The target is a YbjN domain-containing protein from Sphingomonas parva. Its site is a mostly helical surface that mixes charged side chains with tyrosines, and a 65-residue minibinder meets it with two helices.

Target sequence: MIFATALFAWLTLAGTPDAREEAIRSTQGDVEGYAYDTNVGLRRNGVTWGIVDAVGAGRCRTKFLLEEDHAVTVDWSAVTGVRGVKYEVELLARKPADTVAFELDLEDQARNFGEVFAYLVDACRG

Starting binder, the first working design: MNETPEEKRERKREFLEMMAAYIQANIESAEARGLEGLSEEDQRLHIQLIKIWKSMYDEVQRRIQ

Computed backbone of the complex, before any changes:
């Protein structure tokens, strides 16, 4: 009893997410802060809203809070591709209607978002 | 509650400084962690992430100026 309980507790602690899981959490936090402080628009189905805030919604999920009480949750493990062009970053999806695009004021901001998003997609697949 | 334009600019600067410090702490922790014990794929991701964070840090620092 005591040995099995202690072993299970130890394995549970040792099974706590490793360096990749910690990096995912930290990078989700970076997205939240960067999106909050940067003028970023989110376009879906031809309509663009300003992002008001971004919060974590569990492992590999980020909820973007938008103007007029709209929201979009991105599941990084479900994103099929990240495509950056000048001031935009697209998160591709299996269904084209689920594709979202982020619109930024500066090209290097879009590049940074694109790279962070690509990291999350790659890390979250594993 | 009533924030002047100058107070808003200072609040934004303070937030940017905090974000830069946060990113820098992540970079330092990741570099101190190193690659020991990581799979080849996790090593690649670790190196990639540090490069991304350094680029973000530089962009945030330019906005502080």
């Amino acid at each position: 009893m005591i040995f099995a309980t202690a072993l299970f507790a130890w394995l549970t602690l040792a099974g706590t997410p490793d360096a990749r899981e910690e990096a995912i959490r930290s990078t989700q936090g970076d997205v939240e802060g960067y999106a909050y402080d940067t003028n970023v628009g989110l376009r879906r189905n031809g309509v663009t809203w300003g992002i008001v805030d971004a919060v974590g919604a569990g492992r590999c999920r980020t909820k973007f809070l938008l103007e007029e009480d709209h929201a979009v949750t991105v599941d990084w493990s479900a994103v099929t591709g990240v495509r950056g062009v000048k001031y935009e970053v697209e998160l591709l999806a299996r269904k084209p209607a689920d594709t979202v695009a982020f619109e930024l004021d500066l090209e290097d901001q879009a590049r940074n978002f694109g790279e962070v998003f690509a990291y999350l997609v790659d890390a979250c697949r594993g | 509650m009533n924030e002047t334009p100058e107070e808003k600019r200072e609040r934004k600067r303070e937030f940017l400084e905090m974000m830069a410090a946060y990113i820098q702490a992540n970079i330092e922790s990741a570099e101190a962690r190193g690659l020991e014990g990581l799979s080849e794929e996790d090593q690649r991701l670790h190196i990639q992430l540090i490069k991304i964070w350094k680029s973000m840090y530089d962009e945030v620092q330019r906005r502080i100026q």

Every structure and binding outcome here is a computed prediction, and none comes from an experiment.

## Mutant 1: S29I/H46F

Q: Binder Ser29 (first helix) and His46 (second helix) have no stable target contacts. Should I prioritize S29I/H46F when choosing binders to make?

A: No, predicted binding falls. The mutant finds no reliable placement on the target, so contacts cannot explain the loss.

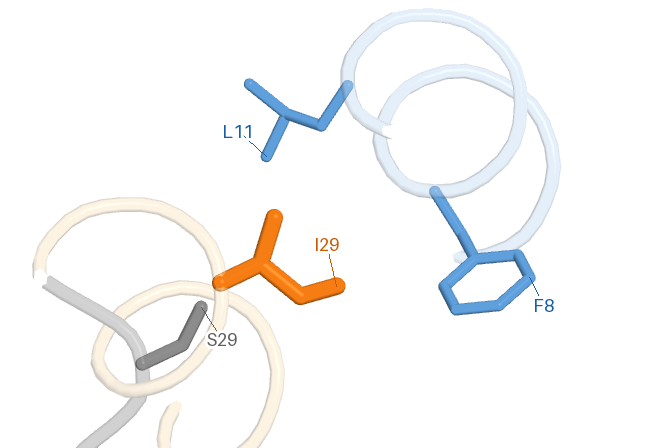
S29I is shown with target Phe8 and Leu11, with the old side chain gray, the new one orange and target residues blue. Each close-up shows one of several predicted models, with close polar atoms joined by dashes; the description keeps to bonds found in a majority of the models.

## Mutant 2: A32E/Q48S

Q: Binder Ala32 holds no target contact, and Gln48, on the second helix, grazes target Tyr119 and Asp122. Would A32E/Q48S be expected to raise or lower binding?

A: Lower it, most likely. Neither new residue engages the target, and serine may be too short to reach from position 48.

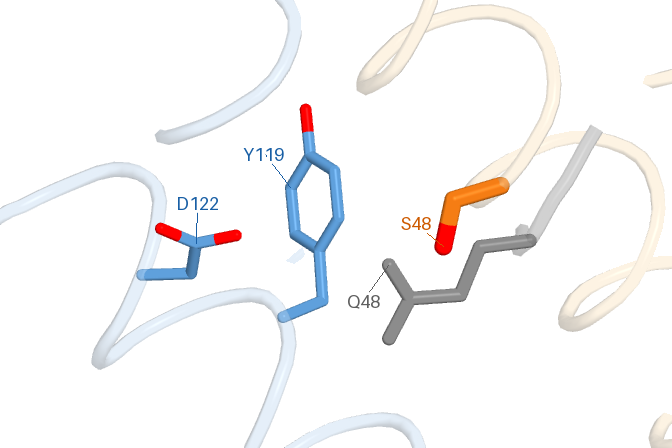
Q48S is shown with target Tyr119 and Asp122.

## Mutant 3: L16F/L49M

Q: Binder Leu16 rests against target Asp37, and binder Leu49 against target Ala23 and Tyr119. Would L16F/L49M count as affinity-maturing?

A: No, it erodes predicted affinity. Phe16 only skims the target, and Met49 keeps Ala23 but loses Tyr119. Some contacts form elsewhere, but binder Ser55 and Met56 let go of target Asn112. The new shapes may shift how the helices sit.

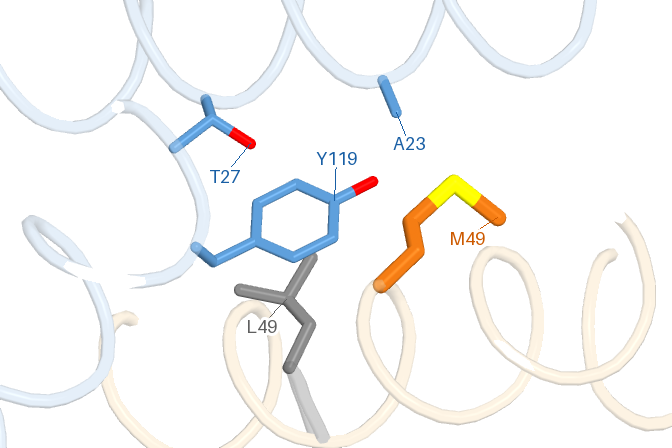
L49M is shown with target Ala23, Thr27 and Tyr119.

## Mutant 4: K12L/D42E

Q: Binder Lys12 brushes target Asp37, and binder Asp42 forms a salt bridge with target Arg20. Would swapping to K12L/D42E improve our hit?

A: No, it is a large predicted setback, with no dependable binding arrangement. Glutamate preserves the charge, so its extra length may matter, although K12L could also be responsible.

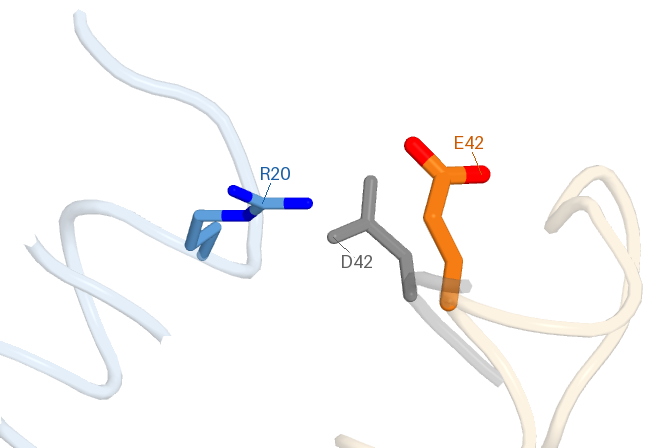
D42E is overlaid on the earlier design's pose, beside target Arg20.

## Mutant 5: Q48R/W53R

Q: On the binder's second helix, Gln48 grazes target Tyr119 and Asp122, and Trp53 hydrogen-bonds to target Asp30. Is Q48R/W53R a downgrade or an upgrade?

A: A predicted upgrade, and it becomes the working design. Arg48 forms a salt bridge with Asp122 and a hydrogen bond to the backbone of target Ala118. Arg53 pairs with Asp30 and hydrogen-bonds to target Ser26, while binder Asn26 also bonds to Asp30. Long, positive side chains plausibly suit these two acidic spots, though neither substitution can be credited alone.

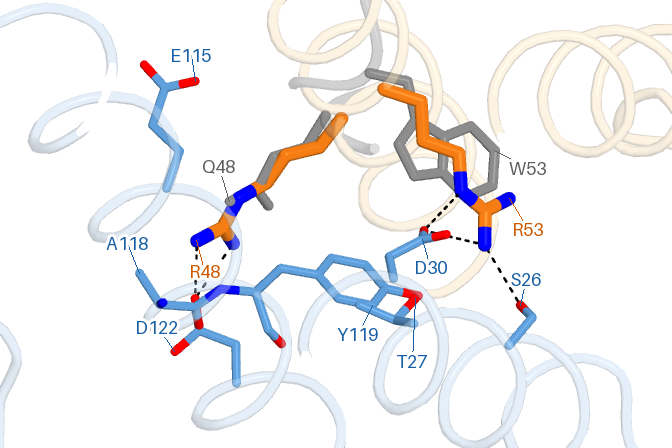
Q48R/W53R is shown with target residues including Ser26, Asp30, Ala118 and Asp122.

## Mutant 6: Y22R/S29I

Q: On the binder's first helix, Tyr22 lightly touches target Ser26, Gly29 and Asp30, while binder Ser29 has no lasting partner. Should I prioritize Y22R/S29I?

A: Yes, predicted binding rises, and both substitutions are carried forward. Arg22 lies against target Gly29 and hydrogen-bonds to its backbone, which glycine leaves accessible. Binder Val60 also gains contact with target Tyr34. Ile29 stays unengaged and appears in the unfavorable first mutant too, so Arg22 seems the likelier contributor.

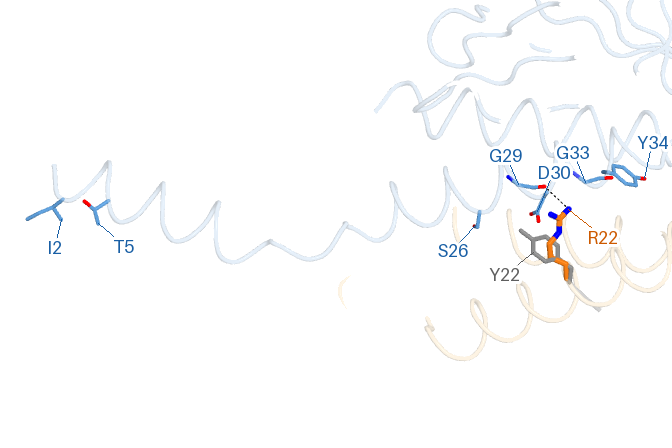
Y22R is shown with target residues including Ser26, Gly29 and Asp30.

## Mutant 7: F15V/R53K

Q: Binder Phe15 leans on target Tyr36, and binder Arg53 bonds to target Ser26 and Asp30. Would F15V/R53K be expected to raise or lower binding?

A: Lower it, most likely. Both new residues keep those contacts, so local chemistry offers little explanation. Farther away, some contacts appear, while binder Val60 leaves target Tyr34 and binder Arg63 loses a hydrogen bond to target Thr38.

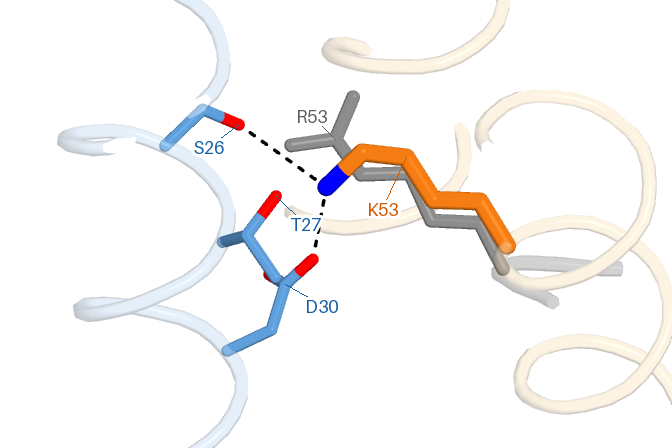
R53K is shown with target Ser26, Thr27 and Asp30.

## Mutant 8: N26L/D42Q

Q: Binder Asn26 hydrogen-bonds to target Asp30, and binder Asp42 pairs with target Arg20. Would N26L/D42Q mature affinity?

A: No, predicted affinity drops sharply, and the binder's placement becomes uncertain. Leucine's side chain cannot hydrogen-bond and glutamine has no charge, so two polar links are probably weakened at once.

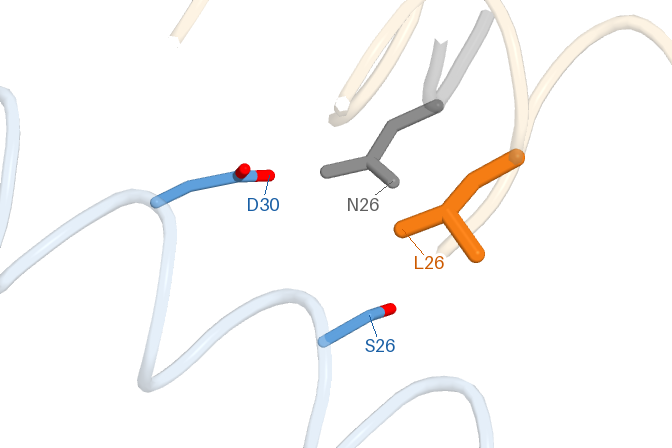
N26L is overlaid on the earlier design's pose, beside target Ser26 and Asp30.

## Mutant 9: M19I/R53M

Q: Binder Met19 lies across target Gly33, Tyr34 and Asp37, and binder Arg53 holds target Ser26 and Asp30. Would swapping to M19I/R53M improve our hit?

A: No, the predicted setback is large. Ile19 only grazes Gly33, and Met53 scarcely meets Asp30. Shorter, branched isoleucine may lack the reach needed at 19, while neutral methionine cannot replace the salt bridge at 53.

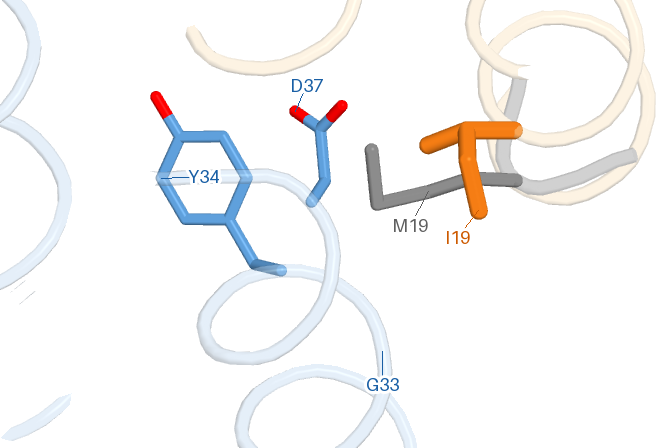
M19I is shown with target Gly33, Tyr34 and Asp37.

## Mutant 10: E41Q/E59L

Q: Binder Glu41 pairs with target Arg20. Binder Glu59 hydrogen-bonds to target Tyr34 and Gln109, near the target's like-charged Asp108. Is E41Q/E59L a downgrade or an upgrade?

A: A predicted downgrade. Gln41 hardly reaches Arg20, and Leu59 settles against target Asp108 and Asn112, while binder Ser55 and Met56 lose Asn112. The lost polar bonds probably outweigh any relief from charge repulsion.

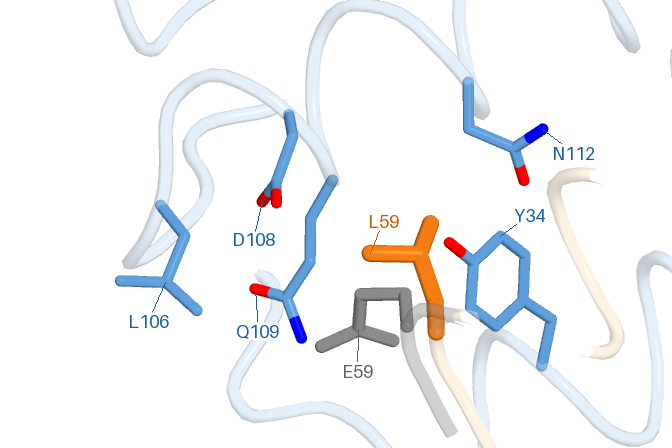
E59L is shown with target residues including Tyr34, Asp108, Gln109 and Asn112.

## Mutant 11: R22M/R33K

Q: Binder Arg22 bonds to the backbone of target Gly29, and binder Arg33 brushes target Ala19. Should I prioritize R22M/R33K?

A: No, predicted binding falls. Neither new residue keeps a stable contact, and binder Arg48 loses its bond to target Ala118. Methionine's side chain cannot donate arginine's hydrogen bond, which may explain part of the decline.

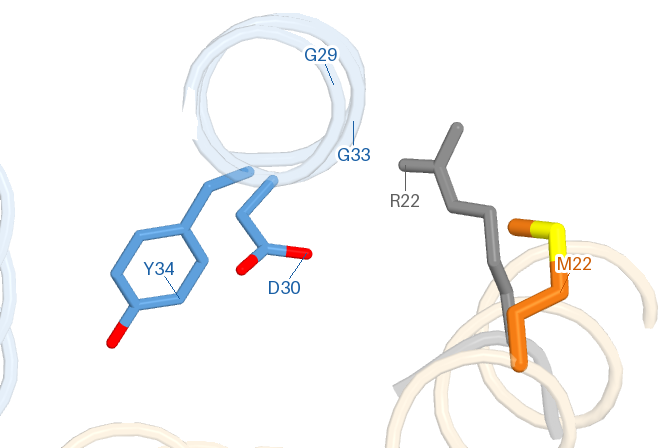
R22M is shown with target Gly29, Asp30, Gly33 and Tyr34.

## Mutant 12: F15K/E59Y

Q: Binder Phe15 touches target Tyr36, and binder Glu59 bonds to target Tyr34 and Gln109. Would F15K/E59Y be expected to raise or lower binding?

A: Lower it, by a wide predicted margin. Lys15 still meets Tyr36. Tyr59 keeps Gln109 but trades Tyr34 for target Asp37, Asp108 and Asn112. Meanwhile binder Arg53 loses its salt bridge to target Asp30, and binder Ser55 its bond to Asn112. The bulky ring may gain its contacts by displacing the helix.

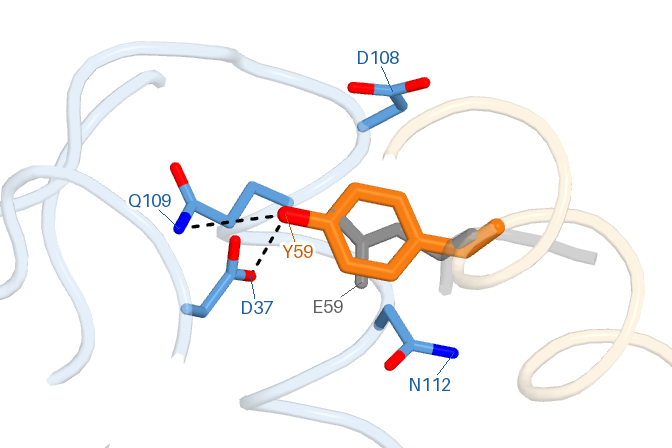
E59Y is shown with target Asp37, Asp108, Gln109 and Asn112, the old binder overlaid on the new pose.

## Mutant 13: Q24E/R53W

Q: Binder Gln24 has no stable target partner, and binder Arg53 bonds to target Ser26 and Asp30. Would Q24E/R53W count as affinity-maturing?

A: No, it erodes predicted affinity. The restored tryptophan rests on Ser26 and hydrogen-bonds to Asp30, but cannot form a salt bridge. Since Glu24 stays unengaged, the lost positive charge at 53 is the likelier cause.

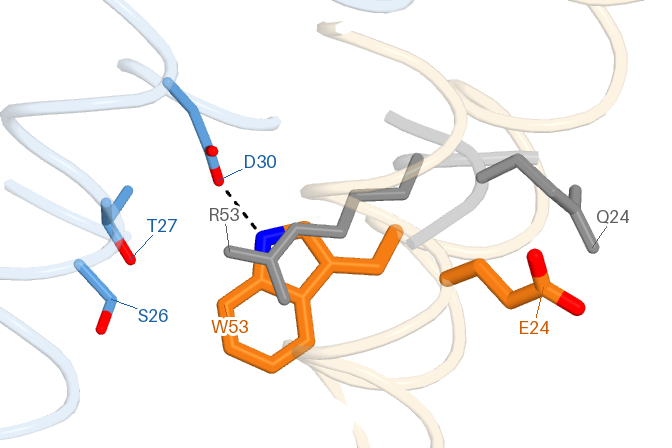
Q24E/R53W is shown with target Ser26, Thr27 and Asp30.

## Mutant 14: D42S/L49K

Q: Binder Asp42 pairs with target Arg20, and binder Leu49 nestles against target Thr27 and Tyr119. Would swapping to D42S/L49K improve our hit?

A: No, it is a severe predicted setback, with no reliable bound structure. Serine gives up the negative charge, and lysine puts a charge where nonpolar packing was. Either could be costly.

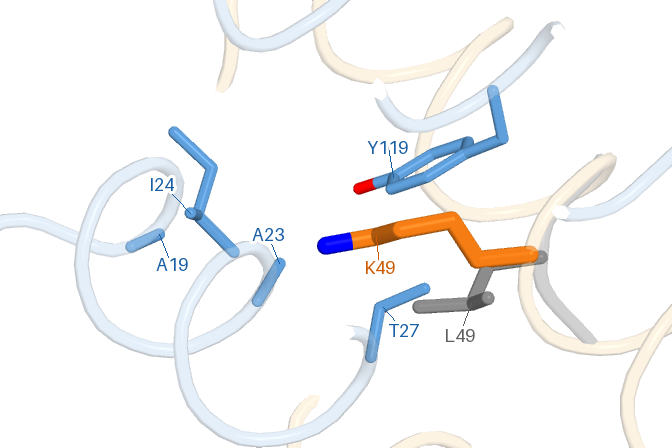
L49K is overlaid on the earlier design's pose, with target residues including Ala23, Thr27 and Tyr119.

## Mutant 15: R33E/L45V

Q: Binder Arg33 skims target Ala19, and binder Leu45 sits against target Arg20 and Tyr119. Is R33E/L45V a downgrade or an upgrade?

A: A large predicted downgrade, with no trustworthy placement. Valine may be too short to fill leucine's space, but its effect cannot be separated from the charge reversal at 33.

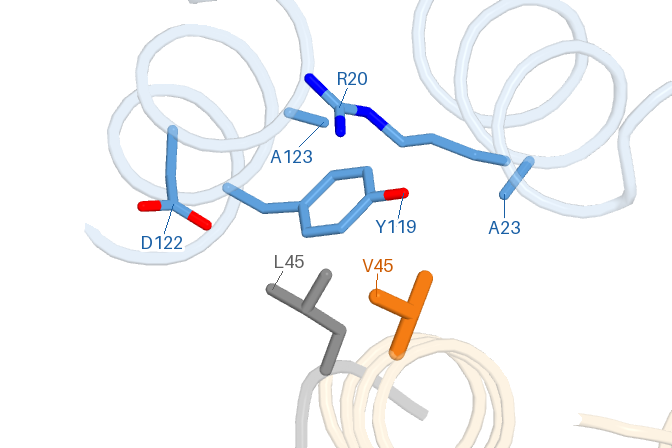
L45V is shown with target residues including Arg20 and Tyr119.

## Mutant 16: M19L/L45F

Q: Binder Met19 contacts target Gly33, Tyr34 and Asp37, and binder Leu45 contacts target Arg20 and Tyr119. Should I prioritize M19L/L45F?

A: There is no particular reason to: predicted binding is about the same, and the working design stays. Phe45 adds target Asp122 and Ala123, while Leu19 loses Asp37, and binder Arg48 and Glu59 shed hydrogen bonds. Gains and losses may cancel.

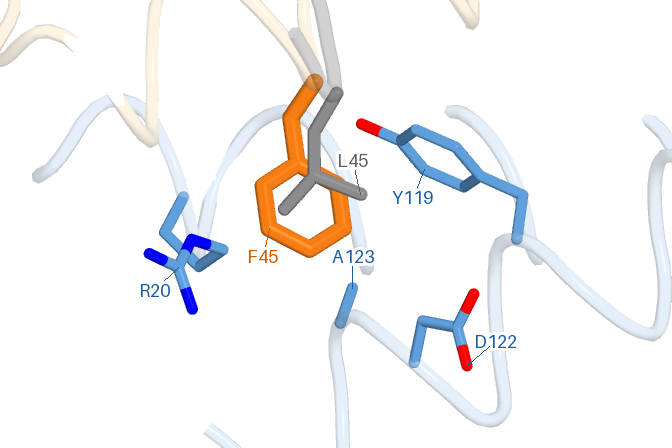
L45F is shown with target Arg20, Tyr119, Asp122 and Ala123.

## Mutant 17: F15N/L16N

Q: On the binder's first helix, Phe15 and Leu16 rest against target Tyr36 and Asp37, respectively. Would F15N/L16N be expected to raise or lower binding?

A: Raise it, most likely, and both substitutions are kept. The asparagines only graze Asp37, while binder Met56 gains packing with target Val116, and binder Arg63 with target Thr38. Binder Met19 and Glu59 lose some packing. Small polar residues may let the second helix settle better, though the contacts give no clear explanation.

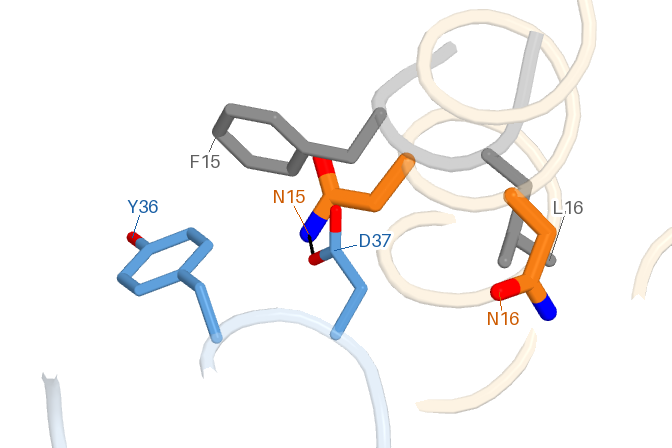
F15N/L16N is shown with target Tyr36 and Asp37.

## The resulting design

The best design carries F15N/L16N/Y22R/S29I/Q48R/W53R. It is predicted to bind far better than the starting binder, with a confidently modelled interface.

Final sequence: MNETPEEKRERKRENNEMMAARIQANIEIAEARGLEGLSEEDQRLHIRLIKIRKSMYDEVQRRIQ

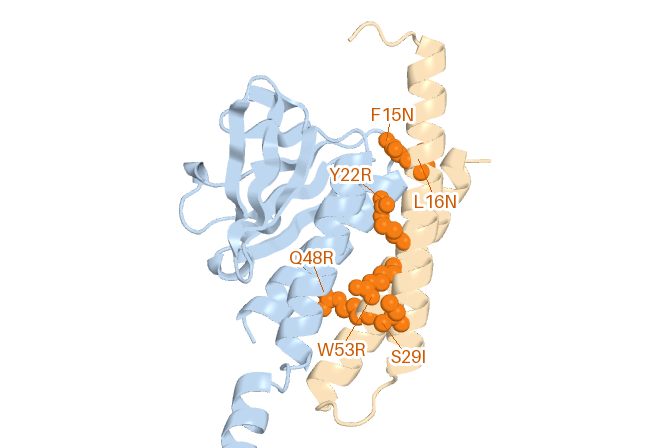
The final complex shows the target in pale blue, the binder in pale orange and side chains changed from the start as orange spheres.

## What this target wants

The predictions favor an interface carried by the binder's second helix, with a nonpolar center. Binder Leu45, Leu49 and Ile52 gather around target Tyr119, and binder Met56 and Val60 meet target Tyr34. Phenylalanine appears tolerated at 45.

Around that center they favor complementary charges. Binder Glu41 and Asp42 face target Arg20, while binder Arg48, Arg53 and Arg62 face target Asp122, Asp30 and Asp108, respectively. Binder Ser55, Glu59 and Arg63 add hydrogen bonds. On the first helix, the favored set is methionine at 19, arginine at 22 and small polar residues at 15 and 16.

Because substitutions come in pairs, individual effects remain inferences. Still, the predictions argue against replacing binder Asp42, Leu49 or Arg53, even with similar residues, against shrinking Leu45, and against trading the hydrogen bonds of Glu59 for nonpolar or aromatic bulk.